# Side-chain changes in a minibinder against a clostridial CheW-like domain

The binder covers a largely nonpolar surface of a CheW-like domain-containing protein from Clostridia. Strands supply valine and isoleucine side chains, a neighbouring loop offers prolines, a cysteine and exposed backbone, and the target's C-terminal end completes the site.

Target sequence: MEAYTGKELLCIPGKNKSYAVEIPYITELCIQMQLSLIPCLPDCFAGVCNYKGNIVPVVELEEEKAEGKNRDMVLITEWGKYRMGIHFSGEPYAIFATDKDKIESPEEMEPSGIWIEKDIYKKDNKVVYVIDMEKSIESLVIFP

The binder has 63 residues and meets this surface with two helices joined by a loop.

Starting sequence: MSKKAEKRFEKRFKKIEDTLNKFIKEFRGEDGDEELIEDTFAILLYLIAQNIKKMIAEEEAAQ

The two are predicted to dock like this:
Amino acid sequence: MEAYTGKELLCIPGKNKSYAVEIPYITELCIQMQLSLIPCLPDCFAGVCNYKGNIVPVVELEEEKAEGKNRDMVLITEWGKYRMGIHFSGEPYAIFATDKDKIESPEEMEPSGIWIEKDIYKKDNKVVYVIDMEKSIESLVIFP
Amino acid sequence: MSKKAEKRFEKRFKKIEDTLNKFIKEFRGEDGDEELIEDTFAILLYLIAQNIKKMIAEEEAAQ
Repeated sequence: MEAYTGKELLCIPGKNKSYAVEIPYITELCIQMQLSLIPCLPDCFAGVCNYKGNIVPVVELEEEKAEGKNRDMVLITEWGKYRMGIHFSGEPYAIFATDKDKIESPEEMEPSGIWIEKDIYKKDNKVVYVIDMEKSIESLVIFP
Repeated sequence: MSKKAEKRFEKRFKKIEDTLNKFIKEFRGEDGDEELIEDTFAILLYLIAQNIKKMIAEEEAAQ
């Protein structure tokens, strides 16, 4: 049985495209996380939050902010000892994707502006861009 | 960066550093990892410094 040939992904619809985060990097999805604004952070940062007594930088999913909605969420992610929150307002959903769902980049995989991305999947007529969590945390939080 | 720009950077950065120092005290609870909190504080300060330098450079280039 080849049950480990695929990936569990948490998919997050954005305004411009849909993103996916691999489940092993996810610590918790928080619905009512309070964010604190820090002056002069780069625009991609929504602020910081207190997650279980630790300060966690929080990054916007996309450069274009959604209007204030009741579904403001922060996905707490982790790699190594470092954590990063992802702030978004779309409705997330889970999929299981295999190599058969993977598609080639149309021409050239352009950076999303904030994230380093690694794979594109198409499943159930939905296209999702997988965030390379290790490289993105490294680029945004460890060695910016 | 000119000497004038360096002074503007230092003034802006110091004000934000003081604000962030007060803010970080709210996270020094018994449940937090002090080493991780200090590492994150250093990263935030670095990001702020780079962004202030970028803003000042853009102001000088616009003249």

All structures and effects on binding described here are computed predictions, not laboratory measurements. Each trial alters the parent sequence, meaning the best design so far, and is judged against it.

Trial 1. Ile37 to His, in helix 2, is predicted to be severely damaging. The isoleucine rests against target Ile55, whereas the variant cannot be placed reliably on the target. A polar ring probably suits this nonpolar spot poorly.

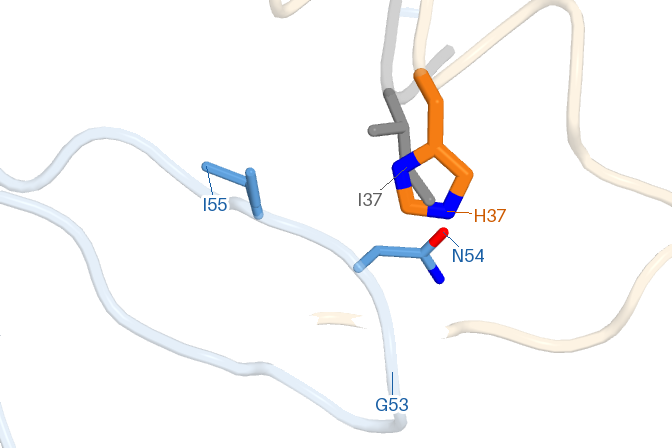
Ile37 to His near target Gly53, Asn54 and Ile55, with the old side chain gray, the new one orange and target residues blue. Dashes in these pictures mark polar contacts in a single prediction; the text counts only contacts that most of the models share.

Trial 2. With Phe27 to Tyr, in helix 1, predicted affinity is far lower. Phenylalanine lies against target Cys49, Asn50, Asn54 and Ile55. Tyrosine keeps the first two and hydrogen-bonds to target Ser36 and, through backbone, Asn50, but leaves Asn54 and Ile55. The new bonds apparently do not repay the lost packing and the cost of stripping water from a hydroxyl.

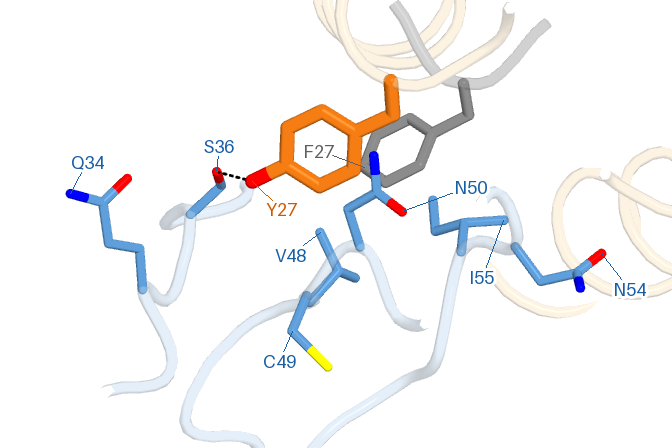
Phe27 to Tyr among target Ser36, Cys49, Asn50, Asn54 and Ile55.

Trial 3. Asn51 to Phe, in helix 2, has a strongly negative predicted effect. Asparagine hydrogen-bonds to the backbone of target Cys40 and Leu41. A phenyl ring cannot do so, which may be why no dependable complex emerges.

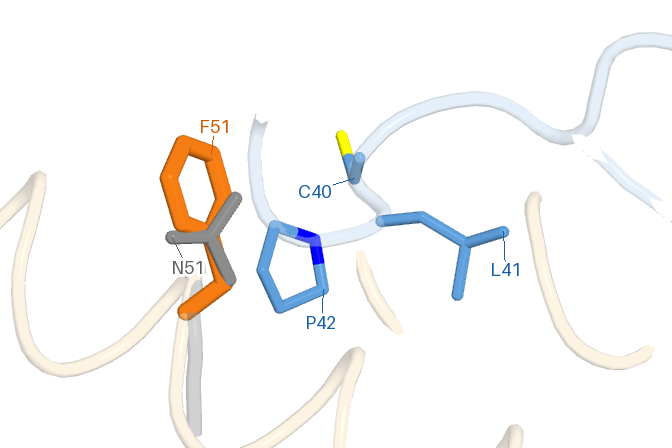
Asn51 to Phe, overlaid on the parent's pose, beside target Cys40, Leu41 and Pro42.

Trial 4. Changing Leu36 to Gly, in helix 2, makes the modelled interface deteriorate sharply, leaving the binder's position uncertain. Leucine only grazes target Asn54 and Lys81, so contacts explain little. Glycine's flexibility may destabilize the helix.

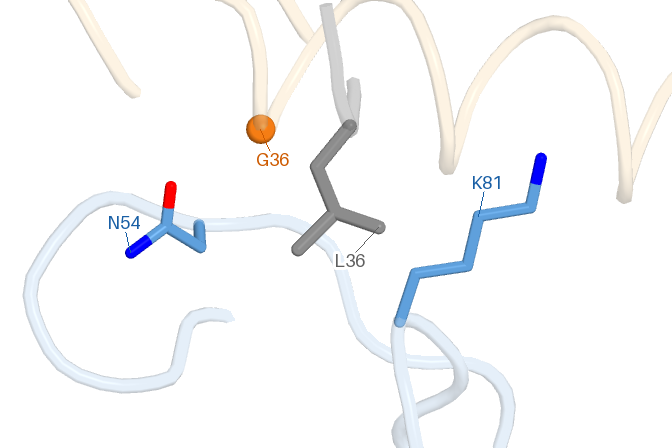
Leu36 to Gly near target Asn54 and Lys81.

Trial 5. For Leu20 to Tyr, in helix 1, predicted affinity is lower. Leucine touches target Ile38, while tyrosine finds no lasting partner. Helix 2 also loses contacts with target Ile55, Pro57 and Pro42 while gaining one with Val141, suggesting that the larger ring shifts the binder.

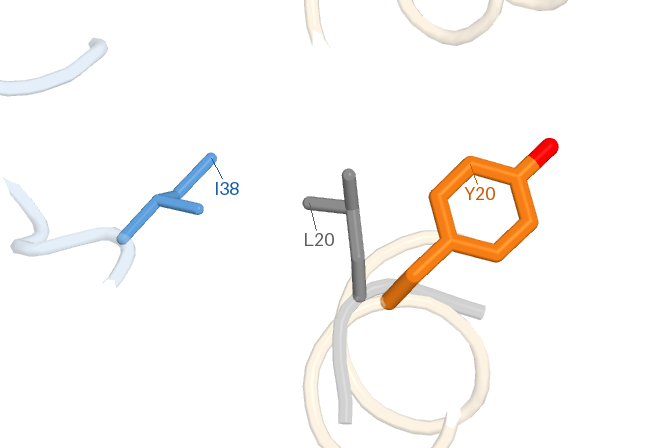
Leu20 to Tyr beside target Ile38.

Trial 6. Leu36 to Ala and Ile52 to Ala, both in helix 2, are together predicted to be very damaging. The changes shorten side chains that brush target Asn54 and Lys81 and lean on target Cys40, respectively. No trustworthy arrangement results, and the blame cannot be divided.

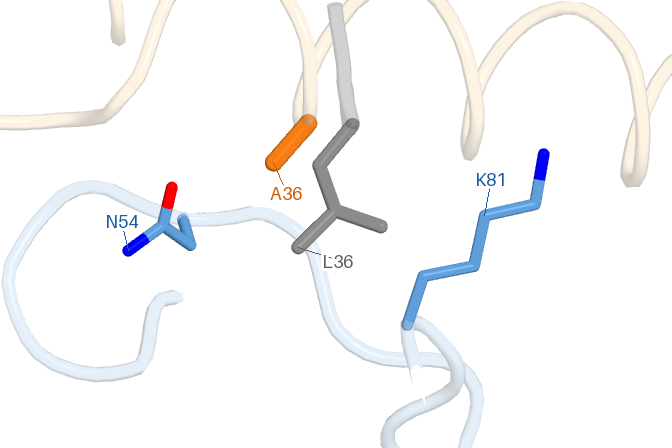
Leu36 to Ala near target Asn54 and Lys81.

Trial 7. Pairing Phe23 to Asn with Phe27 to Thr, in helix 1, gives a large negative predicted effect. In the parent sequence, Phe23 covers target Ser36, Ile38 and Val48, and Phe27 covers the patch around target Asn50 and Ile55. Two small polar residues remove much nonpolar surface, plausibly explaining why the binder has no convincing placement.

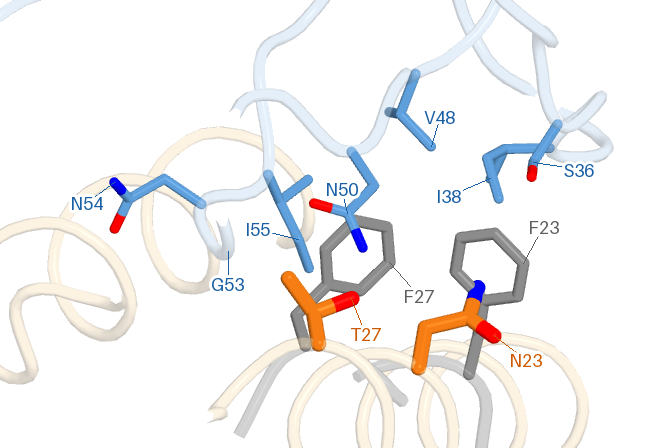
Phe23 to Asn and Phe27 to Thr facing target Ser36, Ile38, Val48, Asn50 and Ile55.

Trial 8. Phe23 to Leu in helix 1, with Leu47 to Ala in helix 2, is predicted to be tolerated. Leu23 retains target Ser36 and Ile38 but loses Val48, which binder Phe27 picks up. Ala47 still reaches target Pro42, Phe45 and Pro144. Both sites stay nonpolar, but with no net gain the parent sequence stands.

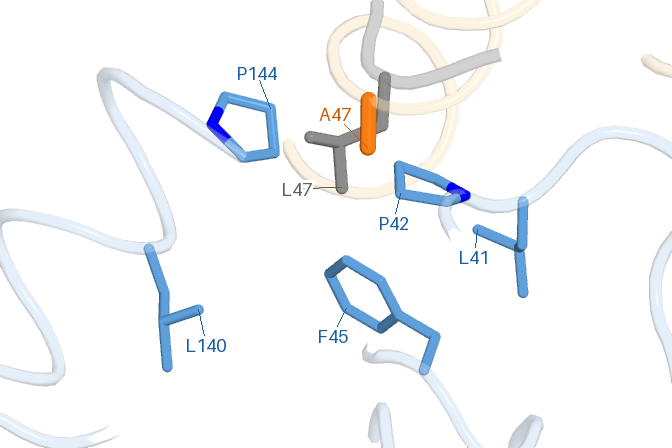
Leu47 to Ala near target Pro42, Phe45 and Pro144.

Trial 9. Phe23 to Asn alone lowers predicted affinity. Asparagine holds none of the ring's contacts with target Ser36, Ile38 and Val48, consistent with a need for nonpolar character here. The drop is smaller than in trial 7, implying that Phe27 to Thr adds harm there.

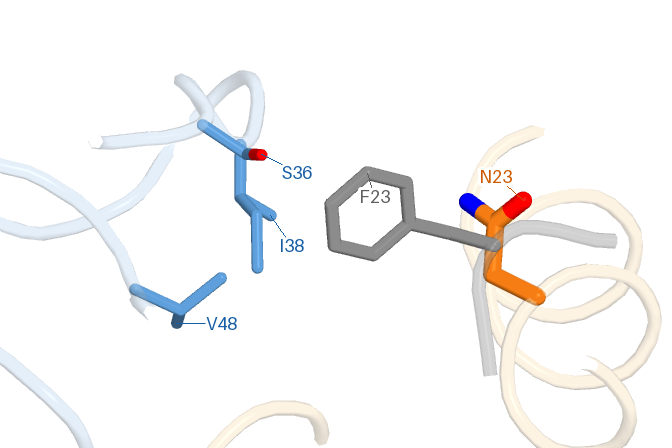
Phe23 to Asn opposite target Ser36, Ile38 and Val48.

Trial 10. Asp33 to Ser, in the binder's loop, is predicted to be highly damaging, with no reliable binding geometry. Asp33 meets target Asn54 through a backbone hydrogen bond, which does not by itself explain the result. The carboxylate may help organize the turn into helix 2.

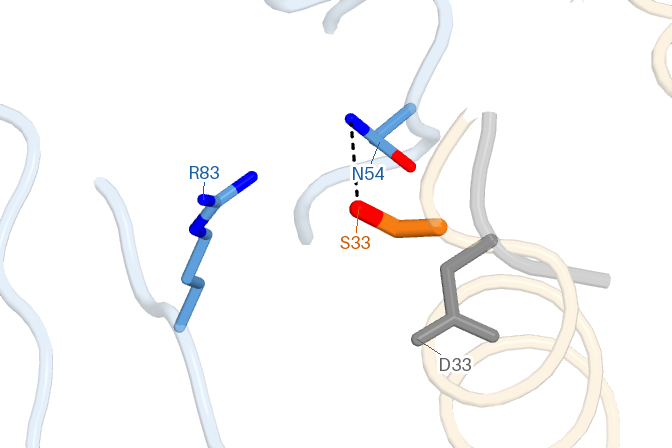
Asp33 to Ser near target Asn54 and Arg83.

Trial 11. Glu35 to Lys and Ile43 to Thr, in helix 2, leave predicted affinity about level and are not kept. Binder position 35 has no steady partner with either charge, and threonine preserves isoleucine's contact with target Val141, perhaps because both are branched and carry a methyl group.

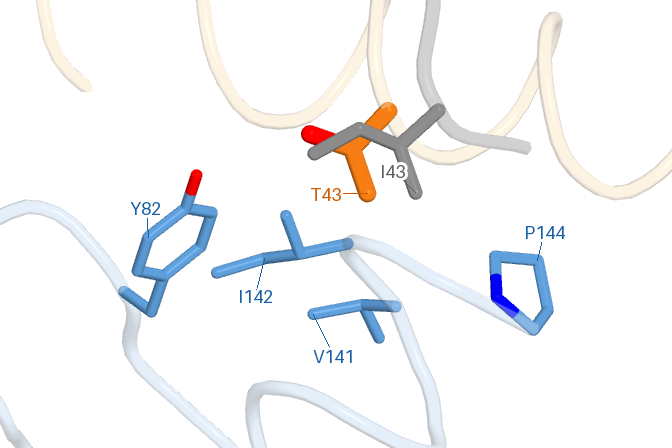
Ile43 to Thr beside target Tyr82, Val141, Ile142 and Pro144.

Trial 12. With Asp39 to Asn and Leu44 to Phe, in helix 2, the modelled interface deteriorates greatly and loses its defined position. Asp39 forms a salt bridge with target Lys81, and Leu44 nestles among target Leu41, Val48 and Ile55. Lost charge, crowding by the ring, or both could be responsible.

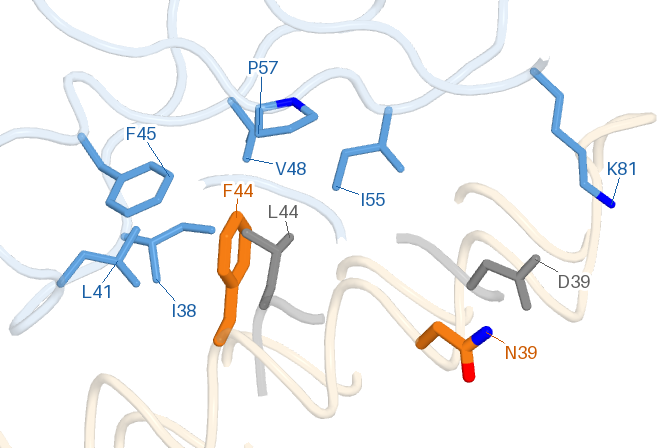
Asp39 to Asn and Leu44 to Phe with target Leu41, Val48, Ile55 and Lys81.

Trial 13. Phe23 to Leu alone is predicted to be advantageous and enters the parent sequence. Leucine keeps only target Ser36 of the ring's three partners. Elsewhere, binder Leu36 gains target Arg83 and binder Asn51 settles against target Cys40, while a few other contacts lapse. A smaller side chain that remains nonpolar, unlike asparagine, may let the helices sit better. The comparison also suggests that Leu47 to Ala cancels this benefit in trial 8.

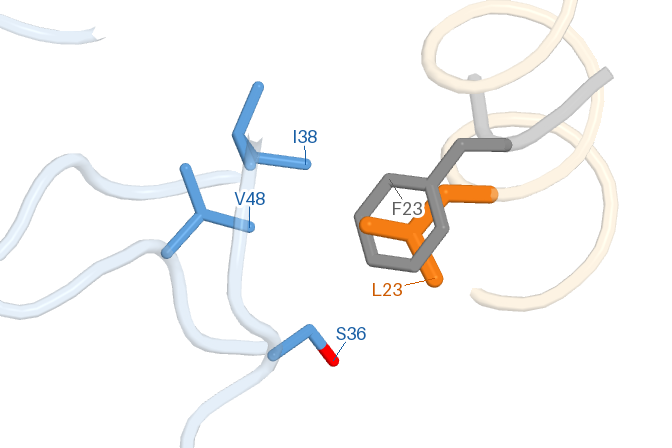
Phe23 to Leu opposite target Ser36, Ile38 and Val48.

Trial 14. After Gly32 to Ser, in the loop, the modelled interface improves, and the change is carried forward. Glycine merely skims target Lys52, Gly53 and Asn54, whereas serine hydrogen-bonds to the backbone of Gly53. This probably anchors the loop with little added bulk.

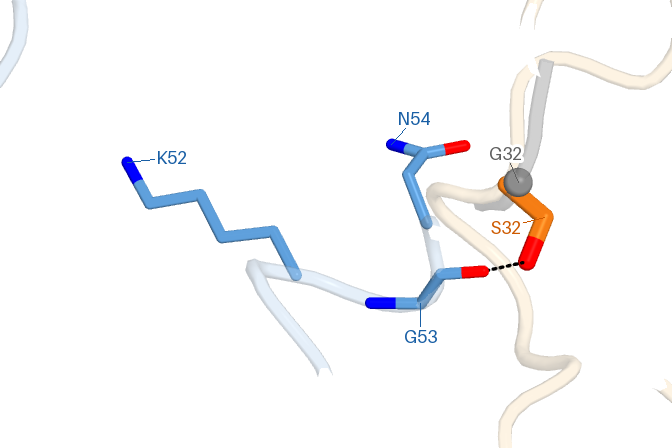
Gly32 to Ser beside target Lys52, Gly53 and Asn54.

Trial 15. The predicted effect of Phe41 to Lys, in helix 2, is neutral, so the parent sequence stays as it is. Neither side chain engages the target steadily, which likely explains why so different a residue is accepted.

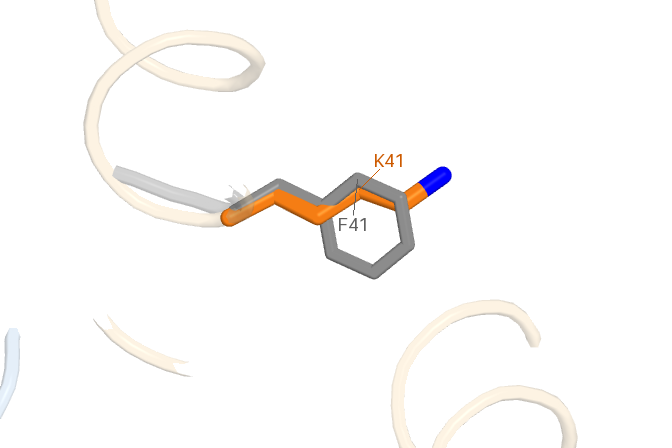
Phe41 to Lys, with no target residue near enough to draw.

Trial 16. With Ile16 to Ser in helix 1 and Phe41 to Lys in helix 2, predicted affinity is higher, and both join the parent sequence. Serine trades isoleucine's packing against target Pro39 and Cys40 for a hydrogen bond to the Pro39 backbone. Binder Thr19 now meets target Ile38 and Pro39, and binder Leu23 reaches Ile38, as though helix 1 lies closer. Lys41 still has no partner and is neutral alone, so serine is the likely source of the gain.

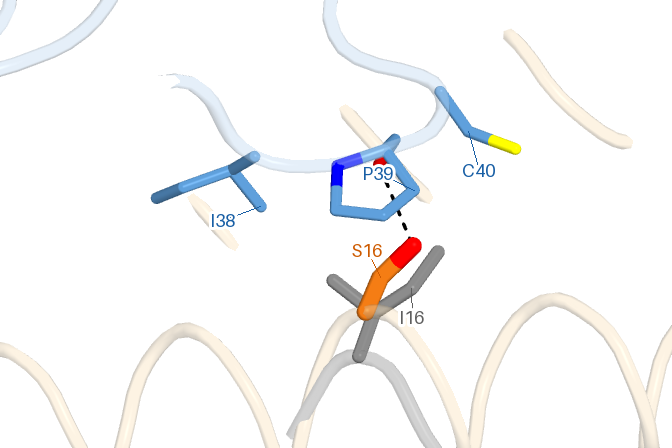
Ile16 to Ser beside target Ile38, Pro39 and Cys40.

Trial 17. Phe27 to Leu in helix 1, with Ile48 to Tyr in helix 2, has a negative predicted effect, and neither is kept. Leu27 holds target Asn50 and Ile55 but exchanges Cys49 for Gly53 and Asn54. Tyr48 holds target Leu41 but exchanges Cys40 for Ile38. Binder Leu44 and Leu47 lose target Ile55 and Pro42, respectively, so either change may disturb the central packing.

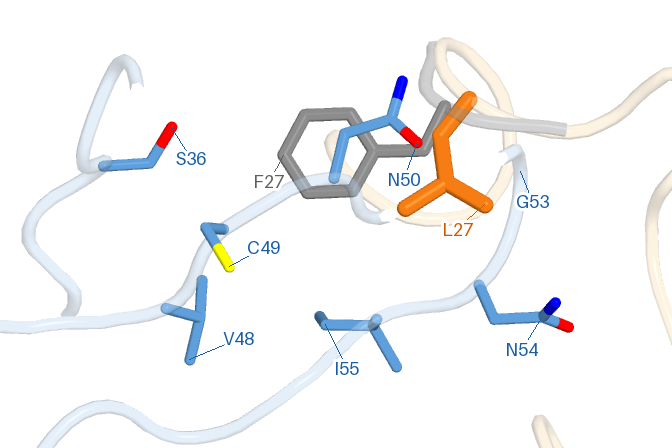
Phe27 to Leu among target Cys49, Asn50, Gly53, Asn54 and Ile55.

The best design overall is that of trial 16, carrying Ile16 to Ser, Phe23 to Leu, Gly32 to Ser and Phe41 to Lys. Its interface is modelled with confidence, and its predicted binding is far better than that of the start.

Final sequence: MSKKAEKRFEKRFKKSEDTLNKLIKEFRGEDSDEELIEDTKAILLYLIAQNIKKMIAEEEAAQ

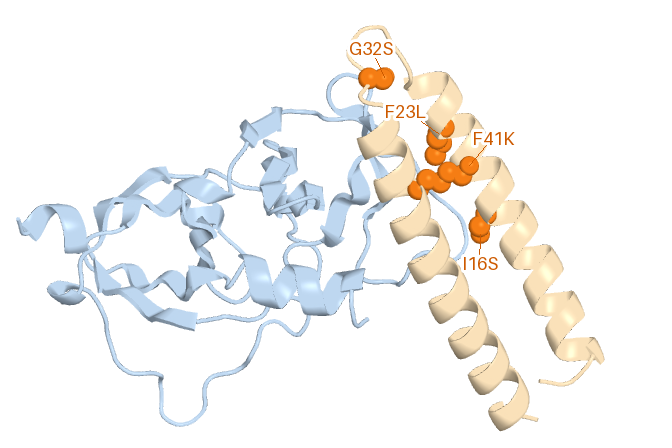
The final complex, with the target pale blue, the binder pale orange and side chains that differ from the start as orange spheres.

Against this target, the predictions favor a nonpolar core of carefully matched size. Binder Leu20 and Leu23 cover target Ile38, binder Phe27 and Leu44 meet target Ile55, and binder Leu47 lies against target Pro42, Phe45 and Pro144. Leucine is preferred at binder position 23 and phenylalanine at 27, while Leu36 and Ile37 are best retained near target Asn54.

Around that core, they favor small polar residues that hydrogen-bond to the target's backbone: binder Ser16 to target Pro39, Ser32 to target Gly53, and Asn51 to target Cys40 and Leu41. Asp33 is worth keeping in the binder's loop, whereas positions 35 and 41 appear to accept lysine.

On the binder, the predictions disfavor tyrosine at 20 or 27, asparagine at 23, glycine at 36, histidine at 37 and phenylalanine at 51. Aromatic rings at 44 and 48, alanine at 47 or 52 and loss of the Asp39 charge also call for caution, although each is seen only alongside another change.